Interviewer: The binder covers a patch of loops on a bacterial methylamine utilization protein, where hydrophobic side chains lie among charged ones.

The target is MPAPAAAVVHTLRGQISLTSGGRPLRSDEAADAVVYFRPATPAPVILPDTPFVLATERKTFVPRVLPIPVGASVRFPNNDPILHNVFSTAKEASFDLGLYGRSDGENYRFSQPGVIRVYCNVHHAMVAHVLVMDTPFFTKPDAQGRFRLVGVPAGPGELLVWHERAQLWRQALAVDADVDLKVPLELSKRKIPPHLNKTGQPYRRTRPDEY

The starting binder is GDEEVKEEIKKELKVEGKELEIYYKIYKEVKKEVGKNASKKEALLIINLVLSDYIDELEKQTKKDLGLSRNEIYDLLAKQFKIFIKIVLSYLLR

The two are predicted to dock like this:
Amino acid sequence: MPAPAAAVVHTLRGQISLTSGGRPLRSDEAADAVVYFRPATPAPVILPDTPFVLATERKTFVPRVLPIPVGASVRFPNNDPILHNVFSTAKEASFDLGLYGRSDGENYRFSQPGVIRVYCNVHHAMVAHVLVMDTPFFTKPDAQGRFRLVGVPAGPGELLVWHERAQLWRQALAVDADVDLKVPLELSKRKIPPHLNKTGQPYRRTRPDEY
Amino acid sequence: GDEEVKEEIKKELKVEGKELEIYYKIYKEVKKEVGKNASKKEALLIINLVLSDYIDELEKQTKKDLGLSRNEIYDLLAKQFKIFIKIVLSYLLR
Repeated sequence: MPAPAAAVVHTLRGQISLTSGGRPLRSDEAADAVVYFRPATPAPVILPDTPFVLATERKTFVPRVLPIPVGASVRFPNNDPILHNVFSTAKEASFDLGLYGRSDGENYRFSQPGVIRVYCNVHHAMVAHVLVMDTPFFTKPDAQGRFRLVGVPAGPGELLVWHERAQLWRQALAVDADVDLKVPLELSKRKIPPHLNKTGQPYRRTRPDEY
Repeated sequence: GDEEVKEEIKKELKVEGKELEIYYKIYKEVKKEVGKNASKKEALLIINLVLSDYIDELEKQTKKDLGLSRNEIYDLLAKQFKIFIKIVLSYLLR
């Protein structure tokens, strides 16, 4: 934690609960959330020595949701025997790594905060989210939706919970003790693009050539 | 024609038996799916997509014969796929 030796810190823990159409949803999709805290007095991000990795593997992105501190680099290995593409058209991070085979992949440095969708032009259903954080206080919940955010400085700020299919959940907090919160998220229906049918449809380019 | 492609797959990928039959089946599927006026990029994408459907079957056949880890098998398949793509593109696009 970047806090000075005199700083008082607390743990923010909680439980995400999911609903769909207003009814409880039992699902491991809570693991796709990102929980983060923005203190009112901004804290600098810390770039860890550990590399961030967003791989293509078994025709998916792994992980599907990757929070990173602003300024961090991400390596995009292709762990499959087929060719994959990785690209983003986001204003904050526009790039195209081209079509490449099984390899350690290239790096891309994310220098602007935001939620960056990353796609594969080969498999249009492949989507990942890179959340580029302007706070060092972030974590992912477990499959049951439990989260634990340690080292949060005392004082005012805002707790946020992001999920691809929910409105951003937010709660102002004046952190003065450890807390335990309940976070209800209402998930919208998942949209699945119907453009490619590997079992019988001819390839049709429905997105621009982005190799 | 098709027999020429099968023999080139056998020779260049150094596969036989069930593995060869799987690659030949993939070629036949790609041939059906590639349009008459397909670009090289479109054909490449189709080949790559059809290959992706057979990874598990190819892994199973290769693992049975060699006792390799998944990672080692995927390294081998990646090399074979690169060669296979070149062969199929050459025949389909003249």

How are swaps judged?

Designer: Structures and outcomes alike are computed, not measured, by comparing each modelled interface with that of the best design so far. Swapped residues are always the binder's, and the residues they touch are the target's.

Interviewer: What about L45→I, I46→L and L49→F? L49 rests on V122 and H123, L45 grazes N121 and V122, and I46 has no steady partner.

Designer: Predicted binding is about unchanged, so the starting design stays. F49 adds R205, and I45 grazes L99, which binder L44 loses. Gains and losses may cancel.

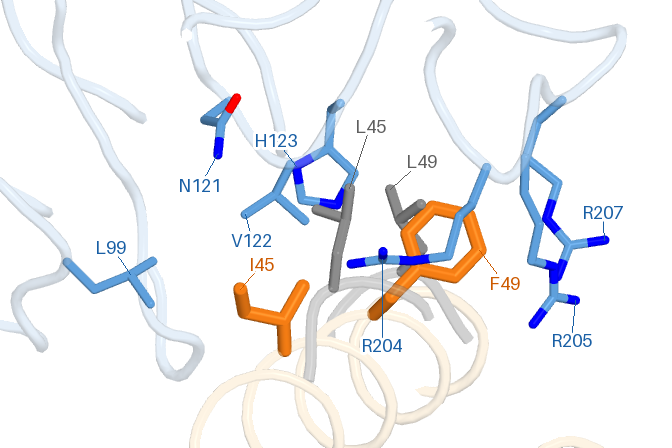
L49→F and L45→I near target L99, V122 and H123, with old side chains gray, new ones orange and target residues blue. Each close-up shows one of several predicted models, with close polar atoms joined by dashes; the text goes by what most predictions agree on, which may be fewer bonds.

Interviewer: And L49→I, R70→W and D75→W? L49 touches V122 and H123, R70 lies near like-charged R58, and D75 forms a salt bridge with R102.

Designer: This step is predicted to weaken binding greatly. No reliable pose emerges, so contacts cannot explain it.

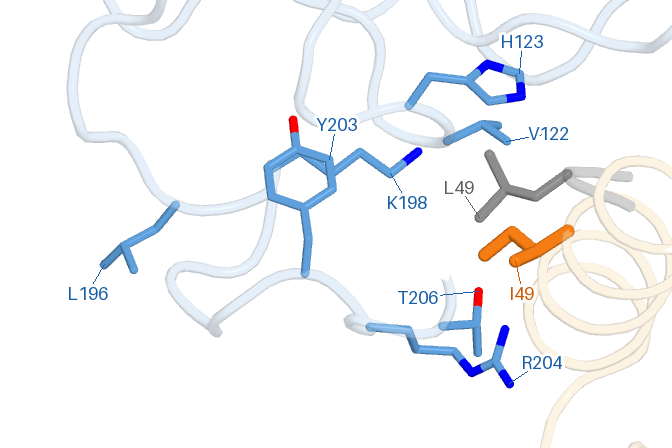
L49→I near target V122 and H123.

Interviewer: What of E29→P, I55→M and K60→E? Only I55 touches the target, at P81 and I82.

Designer: These are predicted to strengthen binding and are carried forward. The pose shifts: M55 also reaches K59 and D80, binder L49 moves onto R204 and T206, and binder S52 meets H123. Flexible methionine may fit this loop better, though its effect isn't isolated.

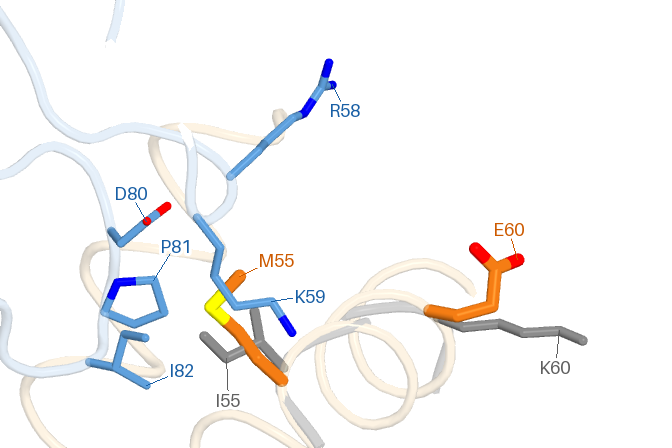
I55→M and K60→E, with the old binder laid onto the new pose, and target K59, D80, P81 and I82.

Interviewer: Then P29→N, L49→N and M55→L? P29 has no partner, while L49 and M55 hold those new contacts.

Designer: Affinity is expected to be sharply reduced. Without a dependable pose, the cause stays unclear.

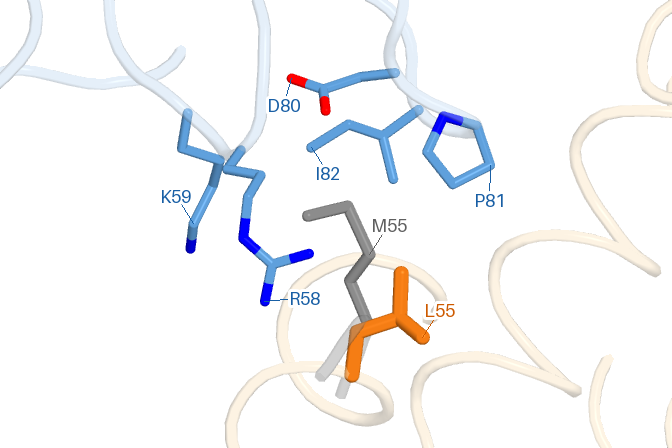
M55→L near target K59, D80, P81 and I82.

Interviewer: How about P29→L, K32→Y and L44→F? Only L44 makes contact, with L83 and L99.

Designer: The swaps are predicted to weaken binding. F44 keeps both partners, so the contacts offer little explanation.

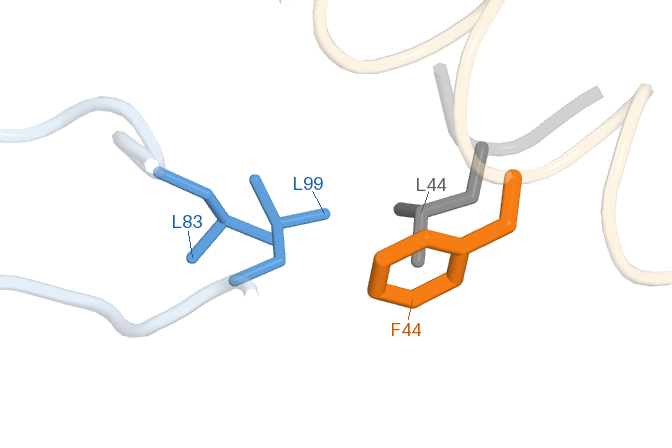
L44→F beside target L83 and L99.

Interviewer: And S52→T, Y74→W and D75→E? S52 hydrogen-bonds to K59 and H123, Y74 covers D80, P81 and R102, and D75 pairs with R102.

Designer: They are expected to reduce affinity greatly. T52 loses the K59 bond, W74 trades D80 and R102 for E57, R58 and N79, and E75 touches R102 without a salt bridge. A looser hold on R102 may contribute.

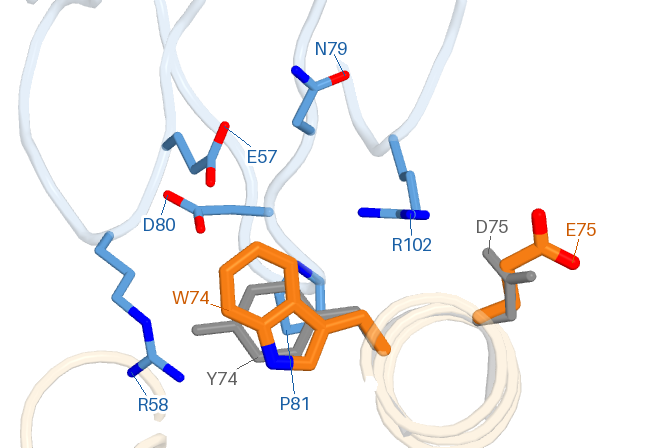
Y74→W and D75→E near target R58, P81 and R102.

Interviewer: What about P29→K, L49→R and L77→W? L49 lies against R204 and T206, and L77 against P81.

Designer: Binding is predicted to weaken markedly. W77 keeps P81, but R49 only brushes R205, and binder M55 loses K59 and D80. The target's arginines plausibly repel another positive charge.

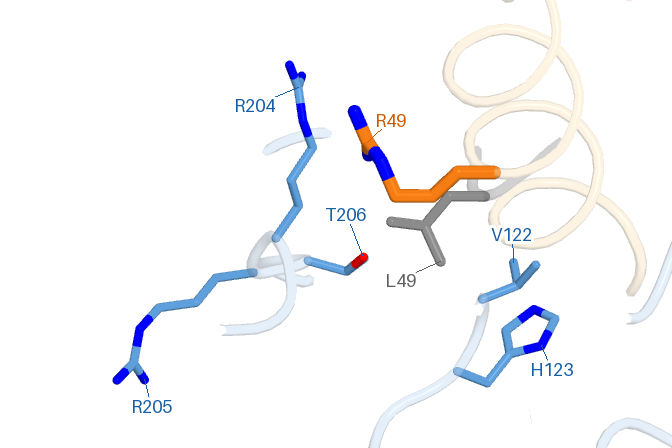
L49→R near target R204, R205 and T206.

Interviewer: And K28→L, L49→V and S52→Q? K28 has no partner, L49 meets R204 and T206, and S52 sits among K59, I82 and H123.

Designer: Expected affinity is much reduced. V49 retains only T206, and Q52 makes neither of serine's hydrogen bonds. Valine may be too short and glutamine too long.

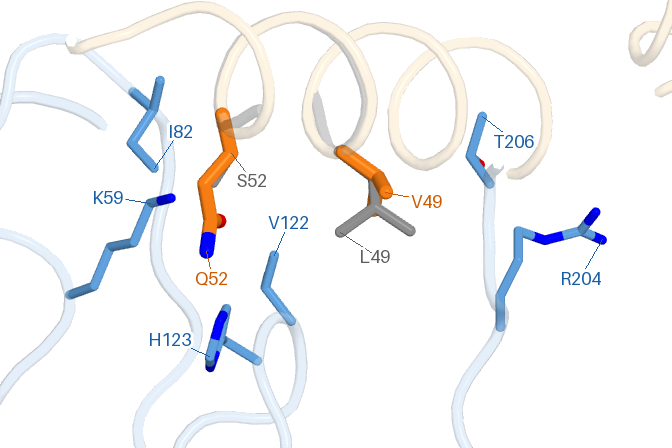
S52→Q and L49→V near target I82, H123 and T206.

Interviewer: What of L44→M, S52→I and F81→Y? L44 touches L83 and L99, S52 bonds to K59 and H123, and F81 covers P81 and I82.

Designer: Together they are predicted to weaken binding severely. The pose shifts, and M44 merely grazes L83, though Y81 keeps its partners. I52 meets I82 and V122 without hydrogen bonds, probably a poor exchange.

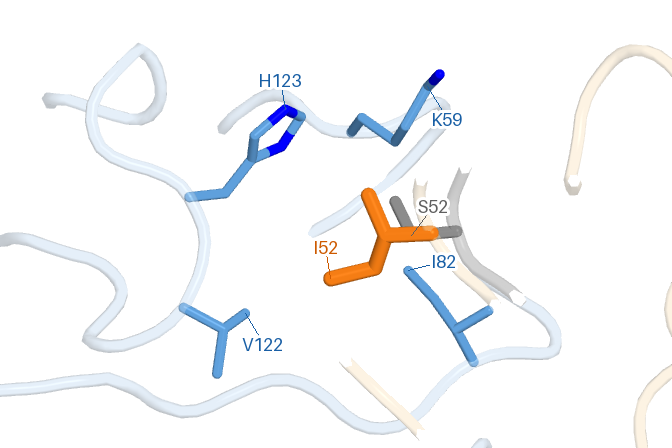
S52→I among target K59, I82, V122 and H123.

Interviewer: Then K32→R, R70→I and N71→K? K32 has no steady contact, R70 leans on R58, and N71 hydrogen-bonds to R102.

Designer: Expected affinity stays level, and the swaps aren't kept. R32, I70 and K71 just brush Y211, R58 and R102, respectively. Binder E59 and Y74 gain polar contacts with R58, perhaps compensating.

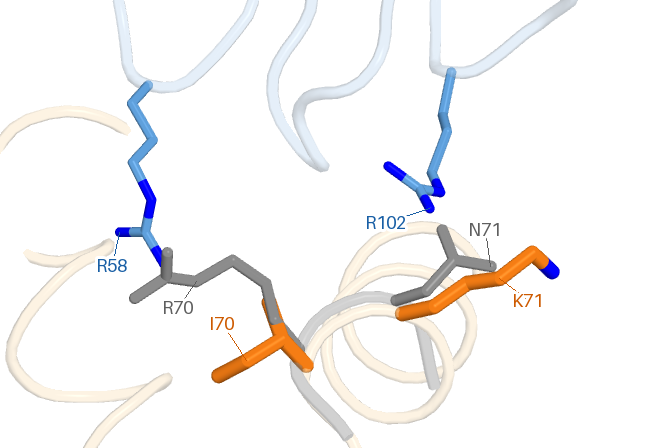
R70→I and N71→K beside target R58 and R102.

Interviewer: How about K28→W, P29→E and N48→I? Only N48 touches the target, hydrogen-bonding to the backbone of L83.

Designer: This step is expected to reduce affinity sharply. I48 contacts L83, L99 and V122, but its side chain cannot hydrogen-bond. Added hydrophobic contact apparently doesn't replace that anchor.

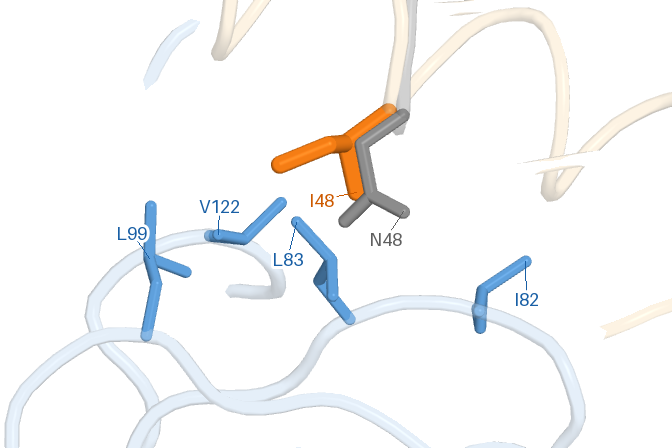
N48→I near target L83, L99 and V122.

Interviewer: And S52→T, R70→Y and Y74→L? S52 bonds to K59 and H123, R70 meets R58, and Y74 spans D80, P81 and R102.

Designer: Much weaker binding is predicted. Y70 hydrogen-bonds to R58, but T52 loses both bonds and L74 loses D80. Threonine's extra methyl may crowd the site.

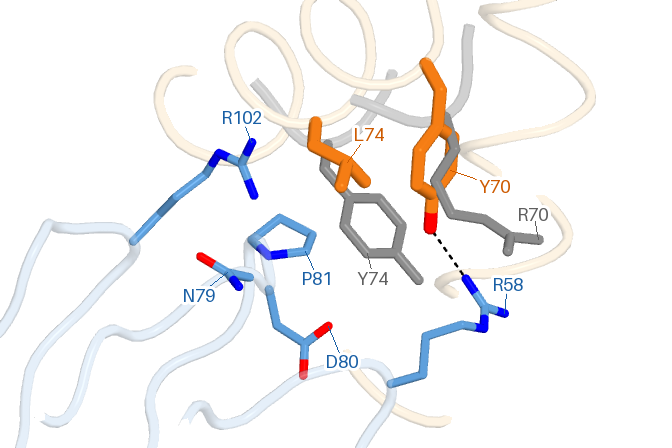
Y74→L and R70→Y near target R58, D80, P81 and R102.

Interviewer: What about L49→A, L77→F and A78→R? L49 touches R204 and T206, L77 touches P81, and A78 sits against P81 and R102.

Designer: They are predicted to weaken binding greatly. A49 only skims V122, while F77 keeps P81. R78 bonds to the N79 backbone but sits near positive R102. Lost packing and repulsion could both matter.

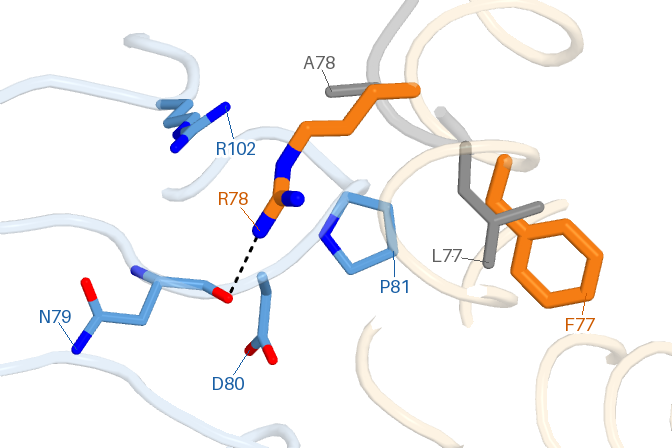
A78→R and L77→F near target N79, P81 and R102.

Interviewer: Then Y74→S, A78→V and F81→V, where all three old residues surround target P81?

Designer: A large reduction in affinity is expected. S74 hydrogen-bonds to R102 but leaves D80 and P81, V78 keeps its partners, and V81 scarcely reaches P81. The aromatic rings probably cover the proline better.

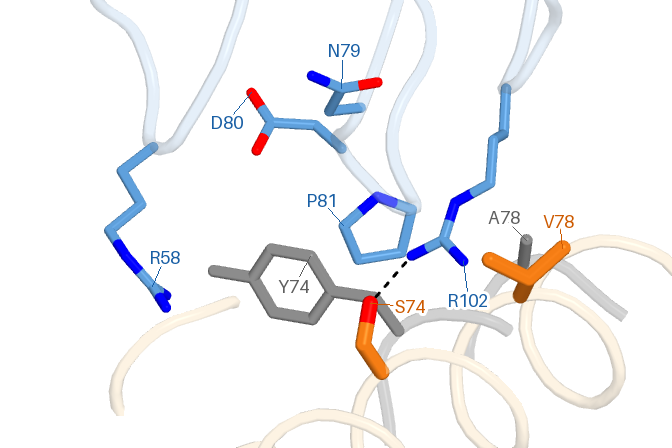
Y74→S and A78→V near target D80, P81 and R102.

Interviewer: And K32→I, L49→Y and F81→W? K32 has no partner, L49 meets R204 and T206, and F81 meets P81 and I82.

Designer: Binding is predicted to weaken. W81 keeps its contacts, but Y49 moves to V122 and binder I46 also loses R204, which may explain the decline.

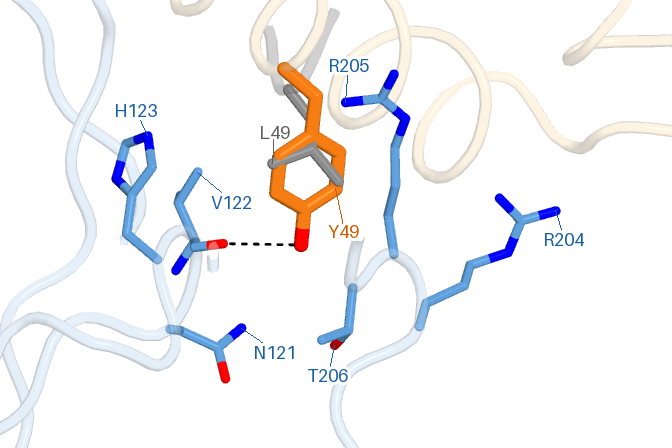
L49→Y near target V122, R204 and T206.

Interviewer: What of L20→P, V50→N and S90→F? Only V50 reaches the target, grazing T206.

Designer: These are expected to enhance affinity, and this becomes the best design so far. N50 only brushes R205, while P20 and F90 make no steady contact. Binder E33 gains a salt bridge to R205, L49 trades T206 for R205, and L45 trades L99 for V122. The benefit seems indirect, and no single swap can claim it.

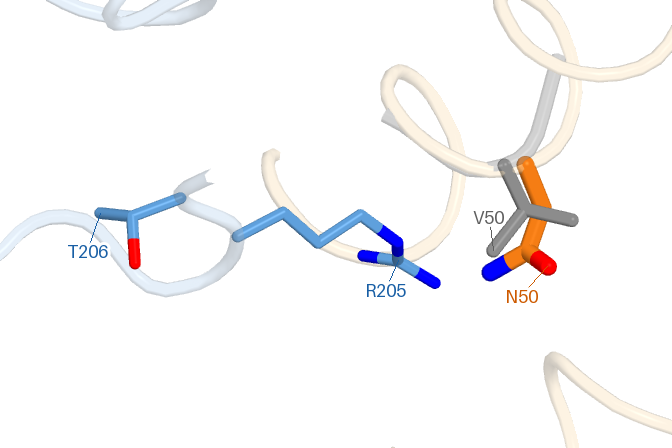
V50→N beside target R205 and T206.

Interviewer: How about S52→A, N71→E and D75→N? S52 bonds to K59 and H123, N71 now grazes R102, and D75 pairs with it.

Designer: The step is predicted to weaken binding. A52 keeps its backbone bond to K59 but loses the hydroxyl's bonds, E71 still grazes R102, and N75 offers it a neutral hydrogen bond. Losing the hydroxyl or the salt bridge may be responsible.

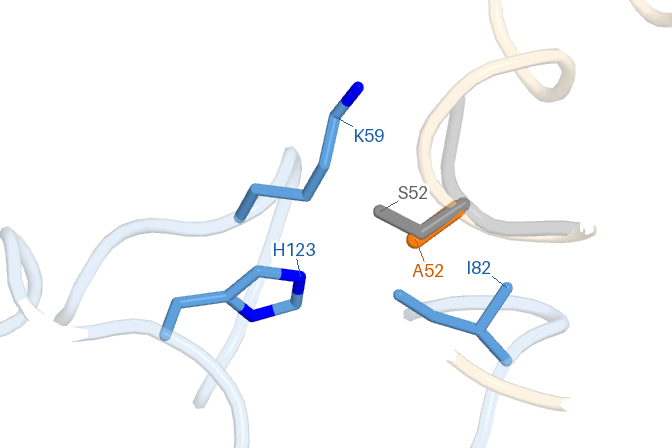
S52→A near target K59, I82 and H123.

Interviewer: And L49→M, D75→A and F81→Y? L49 touches V122, R204 and R205, D75 pairs with R102, and F81 covers P81 and I82.

Designer: They are expected to reduce affinity greatly. M49 loses V122, A75 loses R102 and Y81 loses P81, so several losses probably add up.

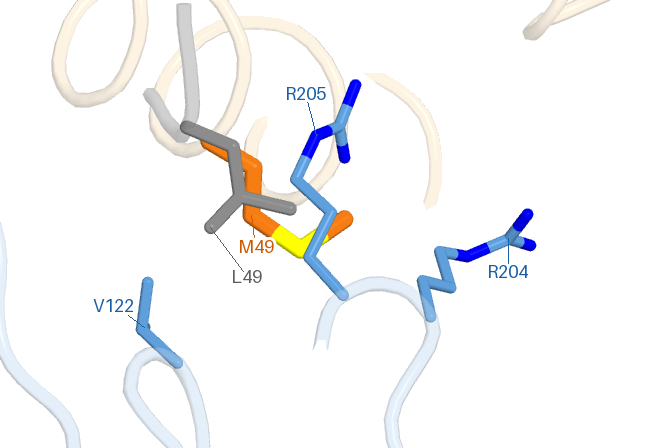
L49→M near target V122, R204 and R205.

Interviewer: Which design is best overall?

Designer: The one carrying L20→P, E29→P, V50→N, I55→M, K60→E and S90→F. It is predicted to bind far more strongly than the start, with a confidently modelled interface.

Its sequence is GDEEVKEEIKKELKVEGKEPEIYYKIYKPVKKEVGKNASKKEALLIINLNLSDYMDELEEQTKKDLGLSRNEIYDLLAKQFKIFIKIVLFYLLR

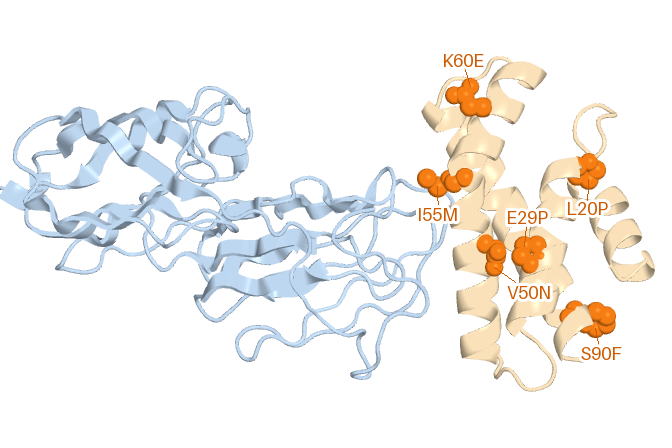
The final complex, with the target pale blue, the binder pale orange and changed side chains as orange spheres.

Interviewer: What does this target want from a binder?

Designer: On the binder's third helix, the predictions favor leucines at 44 and 49, N48 bonding to the backbone of target L83, small polar S52 between target K59 and H123, and flexible M55. On the fourth, they favor aromatic Y74 and F81, with L77 and small A78, around target P81. Acidic side chains suit the target's arginines: binder D75 pairs with R102, E42 with R204, and E33 and D53 with R205.

Since swaps come in groups, these preferences are inferences. The predictions disfavor bulk at 52, short or charged residues at 49, arginine at 78, shrinking the aromatics, and giving up the polar bonds at 48 and 75.